# Nanobody replacements against a SnoaL-like protein

The nanobody covers a mixed surface on a SnoaL-like protein from Actinomycetota: a helical stretch and neighbouring strands and loops, where tryptophans and aliphatic side chains lie among arginines and acidic residues. All structures and outcomes here come from computational prediction, not measurement.

Target: MGTGSLAVVDAWLNAVNRRDADALQRLTHTQVQIAGPRGNGIMDRAVLADWLARAGFSADQLRWFCGGDGSVVVEQDARWTEVSSNDELGRACIASRFVIRDGRVASYQRHDDGLRAALTAAGLSTDDEVLDRAHH

Starting nanobody: DVQLVESGGGLVQAGGSLGLSCAASGTKTSRLFVGWYRQAPGKQREMVATSISESYIDYADSAKGRFTISRDNAKNTVYLQMNSLKPEDTAVYYCNYDPDFLAGGKFEYWGQGTQVTVSS

Here is the predicted structure of the unmutated complex.
């Protein structure tokens, strides 16, 4: 059950890392809940293509957590680069929280306050960690 | 490095208008998140107007209908046009840029601020 949601998130995050805006949008609902410290809202998925072009964000996925309701949390080693120069702007260990519905990302929230906050928000714990990622 | 410099502040009578500018350097012309914030003496800094891309603009209730955020990517500049000014609009106004609005300020940049004073 959770392996389908994990596969969608994996594909979505790989699309981010390779700058594939078309794949990213195909893996996202047309209206997607986006949440962060600047507030939250339902946005057109095209905002993610704009984000991808300008933010300079990429990340290595570290630990994966999955609920039975389509919730996925990923701990990430994130980096930001200046798009025009490729100079590194910074790094952080963060977490991202996803809700998957109908094979696409319905909700995406960045947790700069880390894994514990993301797990709490998702109603998950360390018992929900997926330790076998051979099928991704 | 990204640097933001506000200008256009000053003293204006109630009912008047003022245009603020925020010139940015050290980044490409298009910015994802830009915002104008203000801080009056003894108050917390508050949002006035923000923009994610050119498609998503948000205004504080106190600014709706009176203020307009815009950008000119060729000049790498963000603007705040303020009309129908009130004494309650007196504050230092700051511009804000965030290359990744999903990170919520981790790598955001702030200008030094420009004073706006509205006399009755």
């Amino acid at each position: 059950m959770g392996t389908g949601s994990l596969a969608v998130v994996d594909a979505w995050l790989n699309a981010v890392n390779r700058r594939d805006a078309d794949a990213l949008q195909r893996l996202t609902h047309t209206q997607v809940q986006i949440a962060g410290p600047r507030g939250n809202g339902i946005m057109d998925r095209a905002v993610l293509a704009d984000w991808l072009a300008r933010a300079g964000f990429s990340a290595d996925q570290l630990r994966w957590f999955c609920g039975g309701d389509g919730s996925v949390v990923v701990e990430q080693d994130a980096r930001w680069t200046e798009v025009s120069s490729n100079d590194e702007l910074g790094r952080a260990c963060i977490a991202s929280r996803f809700v998957i519905r109908d094979g696409r990302v319905a909700s995406y929230q960045r947790h700069d306050d880390g894994l514990r906050a993301a797990l709490t928000a998702a109603g998950l714990s360390t018992d929900d960690e997926v330790l076998d990622r051979a099928h991704h | 490095d990204v640097q933001l410099v506000e200008s256009g502040g000053g003293l204006v009578q109630a009912g008047g208008s003022l245009g603020l500018s925020c010139a940015a350097s050290g980044t490409k012309t298009s910015r994802l998140f830009v915002g104008w914030y203000r801080q009056a003496p003894g108050k917390q800094r508050e949002m006035v107007a923000t923009s994610i891309s050119e498609s998503y603009i948000d205004y504080a209730d106190s600014a709706k209908g009176r203020f307009t955020i815009s950008r000119d990517n060729a000049k790498n500049t963000v603007y705040l046009q303020m009309n129908s000014l009130k004494p309650e609009d007196t504050a230092v106004y700051y511009c804000n840029y965030d290359p990744d609005f999903l990170a919520g300020g981790k790598f955001e940049y702030w200008g030094q601020g420009t004073q706006v004073t509205v006399s009755s």

Numbering runs sequentially along each chain, without an antibody scheme. Each candidate is built on and compared with the parent, the best design so far. Replaced residues belong to the binder, and the partners they contact belong to the target.

## Glutamate 54 to serine and phenylalanine 101 to aspartate

The binder's Glu54, in CDR2, has no steady contact, while Phe101 in CDR3 rests against Ile34, Val47 and Trp51. The modelled interaction gets weaker, so the parent stays. Ser54 grazes Asp50, and Asp101 trades its hydrophobic contacts for a salt bridge to the target's Arg54, probably a poor exchange.

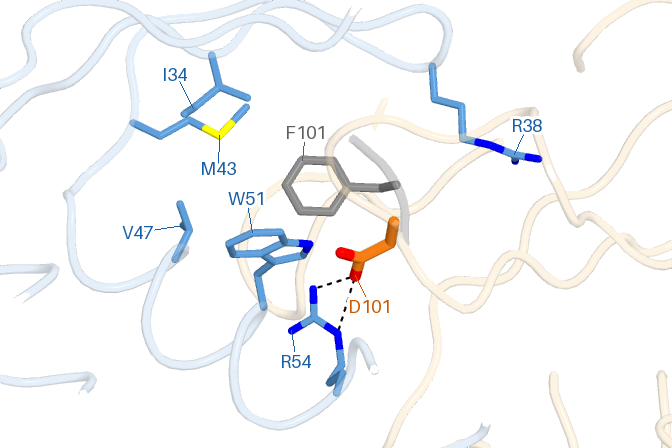
Phenylalanine 101 to aspartate near Ile34, Val47, Trp51 and Arg54, with the old side chain gray, the new one orange and target residues blue. Here and below, any dashes link polar atoms that lie close in one sampled model; only those that persist from model to model count as bonds in the text.

## Lysine 106 to valine

Lys106 in CDR3 only brushes Ala92 and Asp112. This candidate is less likely to bind, by the model, and is dropped. Val106 packs against Trp80 and Ala92, so the contacts do not explain the decline.

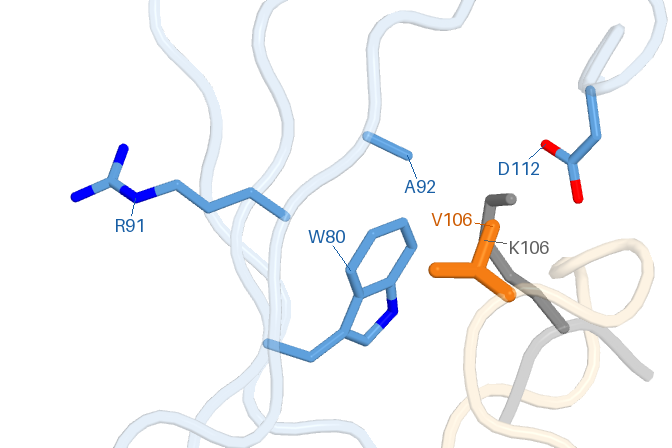
Lysine 106 to valine beside Trp80, Ala92 and Asp112.

## Arginine 31 to phenylalanine

Arg31 in CDR1 lightly touches the target's Arg54. Predicted binding is much stronger, and this candidate becomes the parent. Phe31 makes no steady contact, but the binder's Phe33 shifts from Arg38 onto Asp50, Trp51 and Arg54. Removing a positive charge near Arg54, or reshaping the loop, may account for the gain.

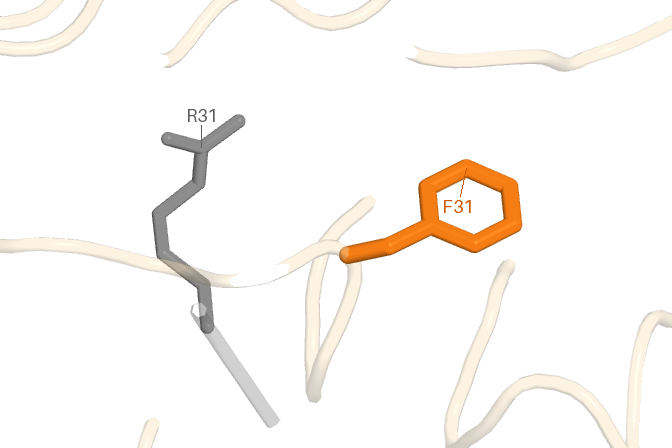
Arginine 31 to phenylalanine, with the old binder laid onto the new pose and no target residue close enough to draw.

## Leucine 32 to glycine and phenylalanine 33 to leucine

Both CDR1 residues lie against Asp50 and Arg54, and Phe33 also meets Trp51. The pair is predicted to diminish binding sharply and is discarded. Gly32 hardly reaches Arg54 and Leu33 turns to Arg38, suggesting that the smaller side chains leave the helix poorly covered.

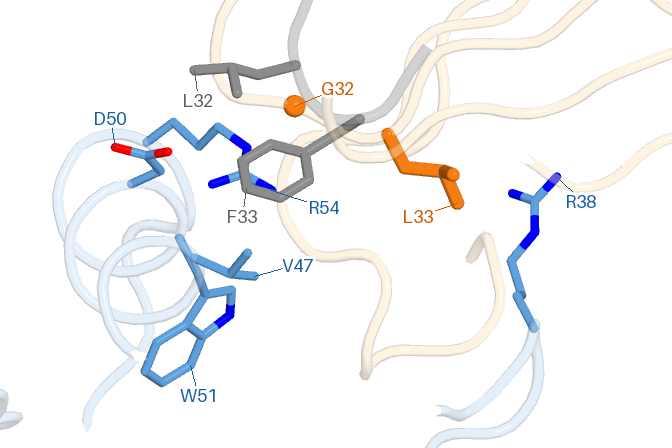
Leucine 32 to glycine and phenylalanine 33 to leucine near Arg38, Asp50, Trp51 and Arg54.

## Phenylalanine 101 to aspartate

In this parent, Phe101 contacts Ile34, Arg38, Gly39, Val47 and Trp51. The modelled interaction gets much weaker, and phenylalanine stays. Asp101 still touches Arg38 and pairs with Arg54, but leaves the hydrophobic patch. Made alone, this replacement suggests that a salt bridge cannot make up for the ring's packing.

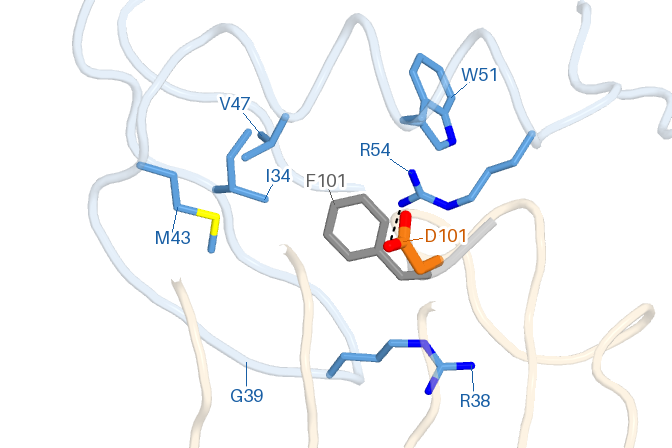
Phenylalanine 101 to aspartate among Ile34, Arg38, Val47, Trp51 and Arg54.

## Phenylalanine 33 to glycine and glycine 104 to histidine

Phe33 leans on Asp50, Trp51 and Arg54, while Gly104 in CDR3 skims Pro37 and Asp112. By the model, this candidate is far less likely to bind, and it is set aside. His104 packs against both neighbours and hydrogen-bonds to Asp112 through its backbone, but Gly33 has no steady contact. Losing the ring or the flexibility at 104 could be responsible.

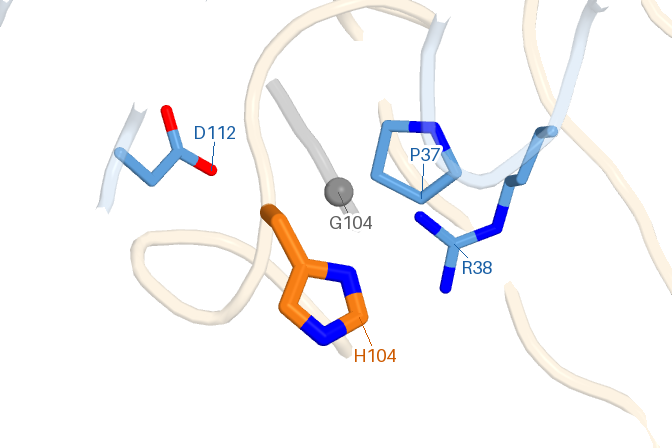
Glycine 104 to histidine near Pro37, Arg38 and Asp112.

## Aspartate 98 to tryptophan and glycine 105 to proline

In CDR3, Asp98 packs against Arg38 and forms a salt bridge with it, while Gly105 just grazes it. Predicted binding is far weaker, leaving the parent in place. Trp98 keeps the packing without the charge pairing, and Pro105, brushing Asp112, may constrain the loop.

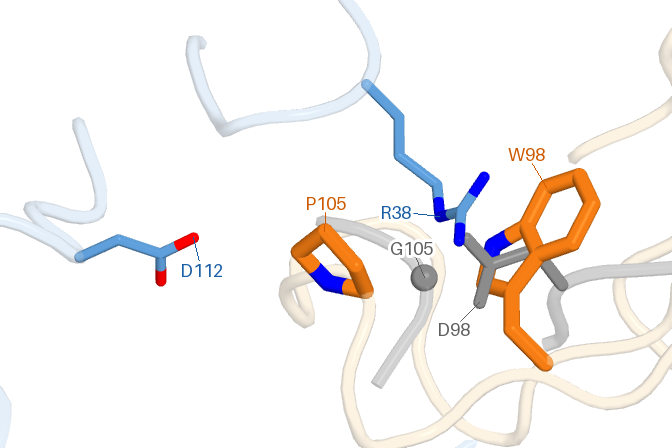
Aspartate 98 to tryptophan and glycine 105 to proline near Arg38 and Asp112.

## Phenylalanine 33 to leucine and glycine 105 to leucine

Phe33 covers Asp50, Trp51 and Arg54, and Gly105 sits at the edge of Arg38. The modelled interaction weakens greatly, and neither replacement is kept. The binder cannot be placed reliably, so there are no contacts to interpret.

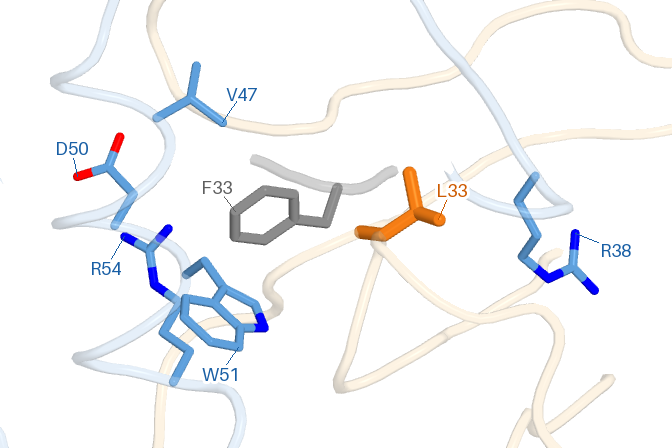
Phenylalanine 33 to leucine near Arg38, Asp50, Trp51 and Arg54.

## Proline 99 to arginine and phenylalanine 107 to leucine

In CDR3, Pro99 rests on Arg54, and Phe107 on Trp80, Leu89 and Gly90. Together the replacements are predicted to boost binding, and both pass into the new parent. Arg99 forms a salt bridge with Glu82 and packs against Leu89, while Leu107 retains Trp80 and Leu89. The binder's CDR1 also rearranges: Thr27 hydrogen-bonds to Glu82 and Ser30 to Arg54, while Phe33 leaves the helix. The added charge pair plausibly helps, though neither replacement is tested alone.

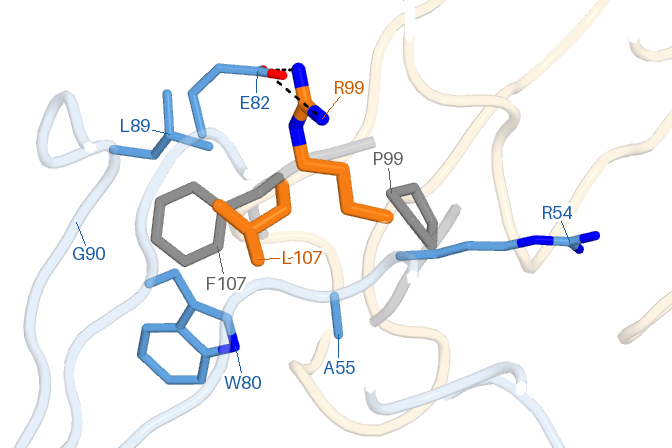
Proline 99 to arginine and phenylalanine 107 to leucine near Arg54, Trp80, Glu82 and Leu89.

## Leucine 102 to tryptophan

Leu102 in CDR3 nestles against the target's Ile34, Trp51, Tyr108 and Arg110. Predicted binding is essentially unchanged, and leucine stays. Trp102 keeps all these partners except Tyr108, so extra bulk seems tolerated but unrewarded.

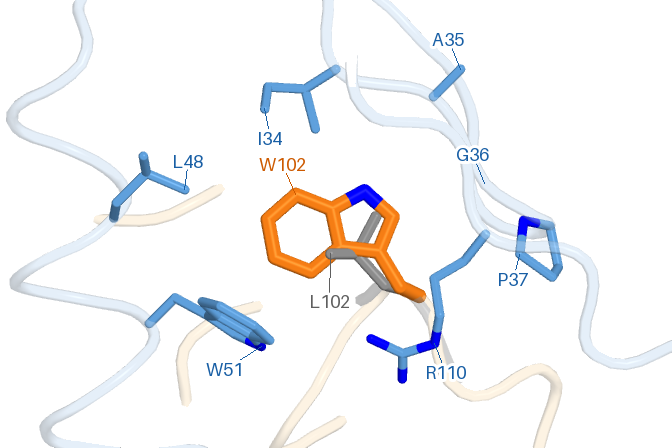
Leucine 102 to tryptophan beside Ile34, Trp51 and Arg110.

## Alanine 103 to threonine

Ala103 in CDR3 sits against Trp80. The candidate is about as likely to bind, by the model, and is not adopted. Thr103 makes the same contact, suggesting room for a slightly larger group, though the binder's framework Tyr37 loses its hydrogen bond to Arg38.

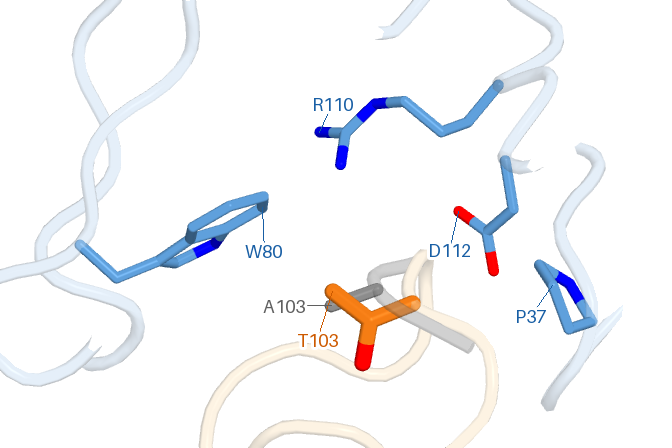
Alanine 103 to threonine near Trp80, Arg110 and Asp112.

## Phenylalanine 31 to aspartate and alanine 103 to glutamate

Phe31 now brushes Arg54, and Ala103 contacts Trp80. Predicted binding falls steeply, so the parent stands. No dependable pose emerges to show which of the two acids is at fault.

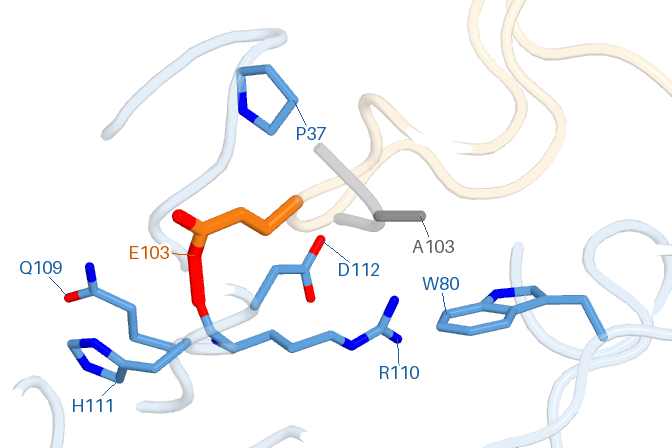
Alanine 103 to glutamate near Trp80, Arg110 and Asp112.

## Serine 53 to valine

Ser53 in CDR2 lies against Asp50 and hydrogen-bonds to it. The modelled interaction holds about level, and serine is retained. Val53 packs against Val47 and Asp50, perhaps offsetting the lost hydrogen bond.

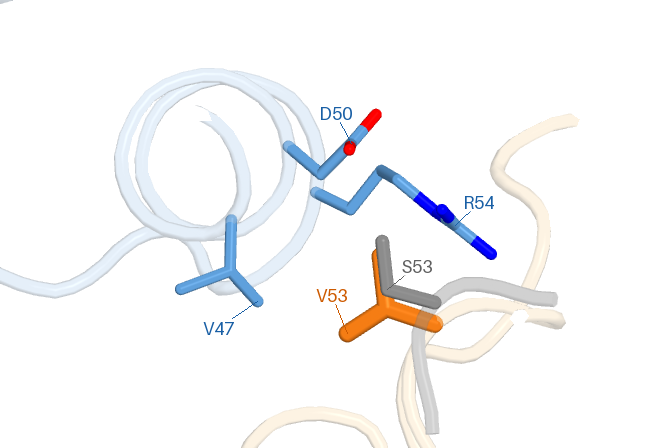
Serine 53 to valine near Val47, Asp50 and Arg54.

## Phenylalanine 31 to leucine

Phe31 has only a glancing contact with Arg54. The replacement is predicted to diminish binding and is not kept. Leu31 hydrogen-bonds to the target's Arg54 through its backbone, while the binder's Glu54 loses its salt bridge to that residue. Since leucine is also uncharged, phenylalanine's advantage over arginine may involve loop shape as well as charge.

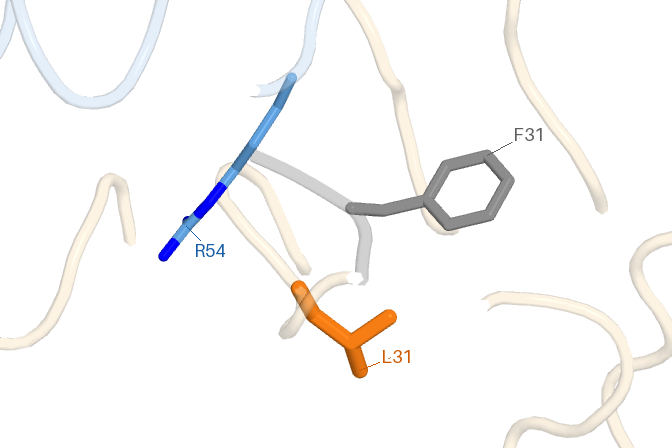
Phenylalanine 31 to leucine beside Arg54.

## Phenylalanine 33 to threonine and aspartate 98 to tyrosine

Both residues engage Arg38 in this parent, Phe33 by packing and Asp98 by a salt bridge. Predicted binding is weaker, and the candidate is dropped. Thr33 makes no steady contact, and Tyr98 packs against Arg38 without balancing its charge. Either loss could matter.

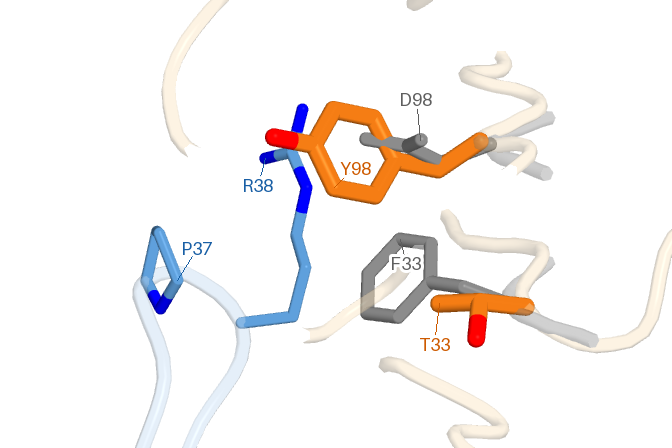
Phenylalanine 33 to threonine and aspartate 98 to tyrosine near Pro37 and Arg38.

## Asparagine 96 to leucine and arginine 99 to threonine

In CDR3, Asn96 hydrogen-bonds to Arg38, while Arg99 pairs with Glu82 and touches Leu89. The modelled interaction gets weaker, and the parent is retained. Leu96 merely packs against Arg38, Thr99 only skims Arg54 and Ala55, and the binder's Tyr37 loses its bond to Arg38. Giving up these polar links probably explains the decline.

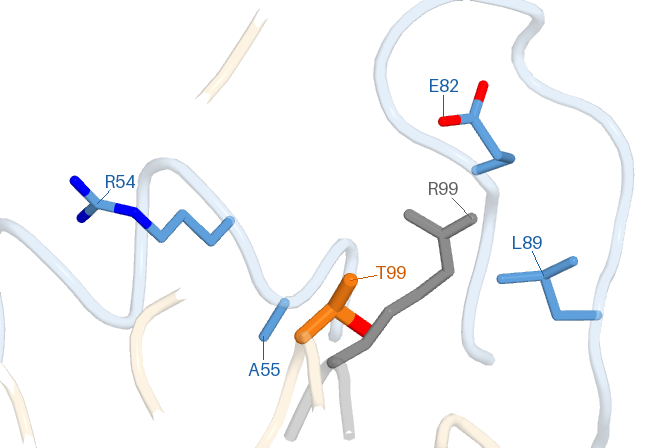
Arginine 99 to threonine near Arg54, Ala55, Glu82 and Leu89.

## The resulting design and the target's preferences

The best design carries arginine 31 to phenylalanine, proline 99 to arginine and phenylalanine 107 to leucine. Its predicted binding is much stronger than the starting nanobody's, with moderate confidence in the modelled interface.

Final nanobody: DVQLVESGGGLVQAGGSLGLSCAASGTKTSFLFVGWYRQAPGKQREMVATSISESYIDYADSAKGRFTISRDNAKNTVYLQMNSLKPEDTAVYYCNYDRDFLAGGKLEYWGQGTQVTVSS

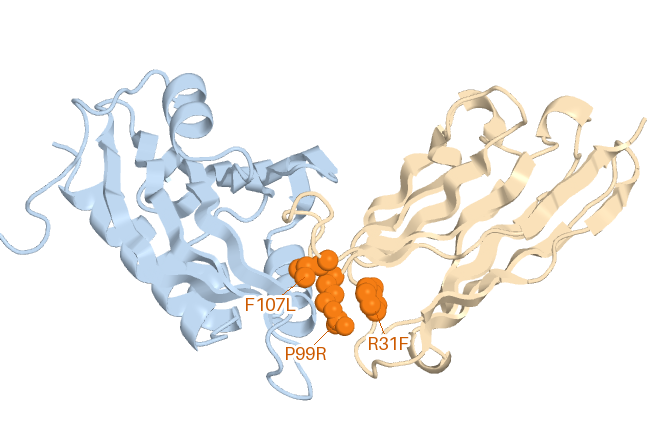
The whole final complex, with the target pale blue, the binder pale orange and side chains that differ from the start as orange spheres.

The predictions favor hydrophobic side chains over the target's Ile34, Trp51 and Trp80: phenylalanine at binder position 101, leucine or tryptophan at 102, alanine or threonine at 103, and leucine at 107, tested only alongside Arg99. In CDR1 they favor phenylalanine at 31, despite its scant contact, and keeping Leu32 and Phe33.

Around this core, they favor complementary polar groups. The binder's Tyr37, Asn96, Asp98 and Glu108 engage the target's Arg38, and its Arg99 meets Glu82. The binder's Asp100, never varied, pairs with Arg110 and hydrogen-bonds to both tryptophans.

The clearest replacement to avoid is aspartate at 101, with leucine at 31 and valine at 106 also disfavored. Shrinking Phe33, removing Asp98's charge and replacing Gly104 or Gly105 all accompany weaker predicted binding, though only in paired replacements. Added contacts alone do not ensure a better prediction.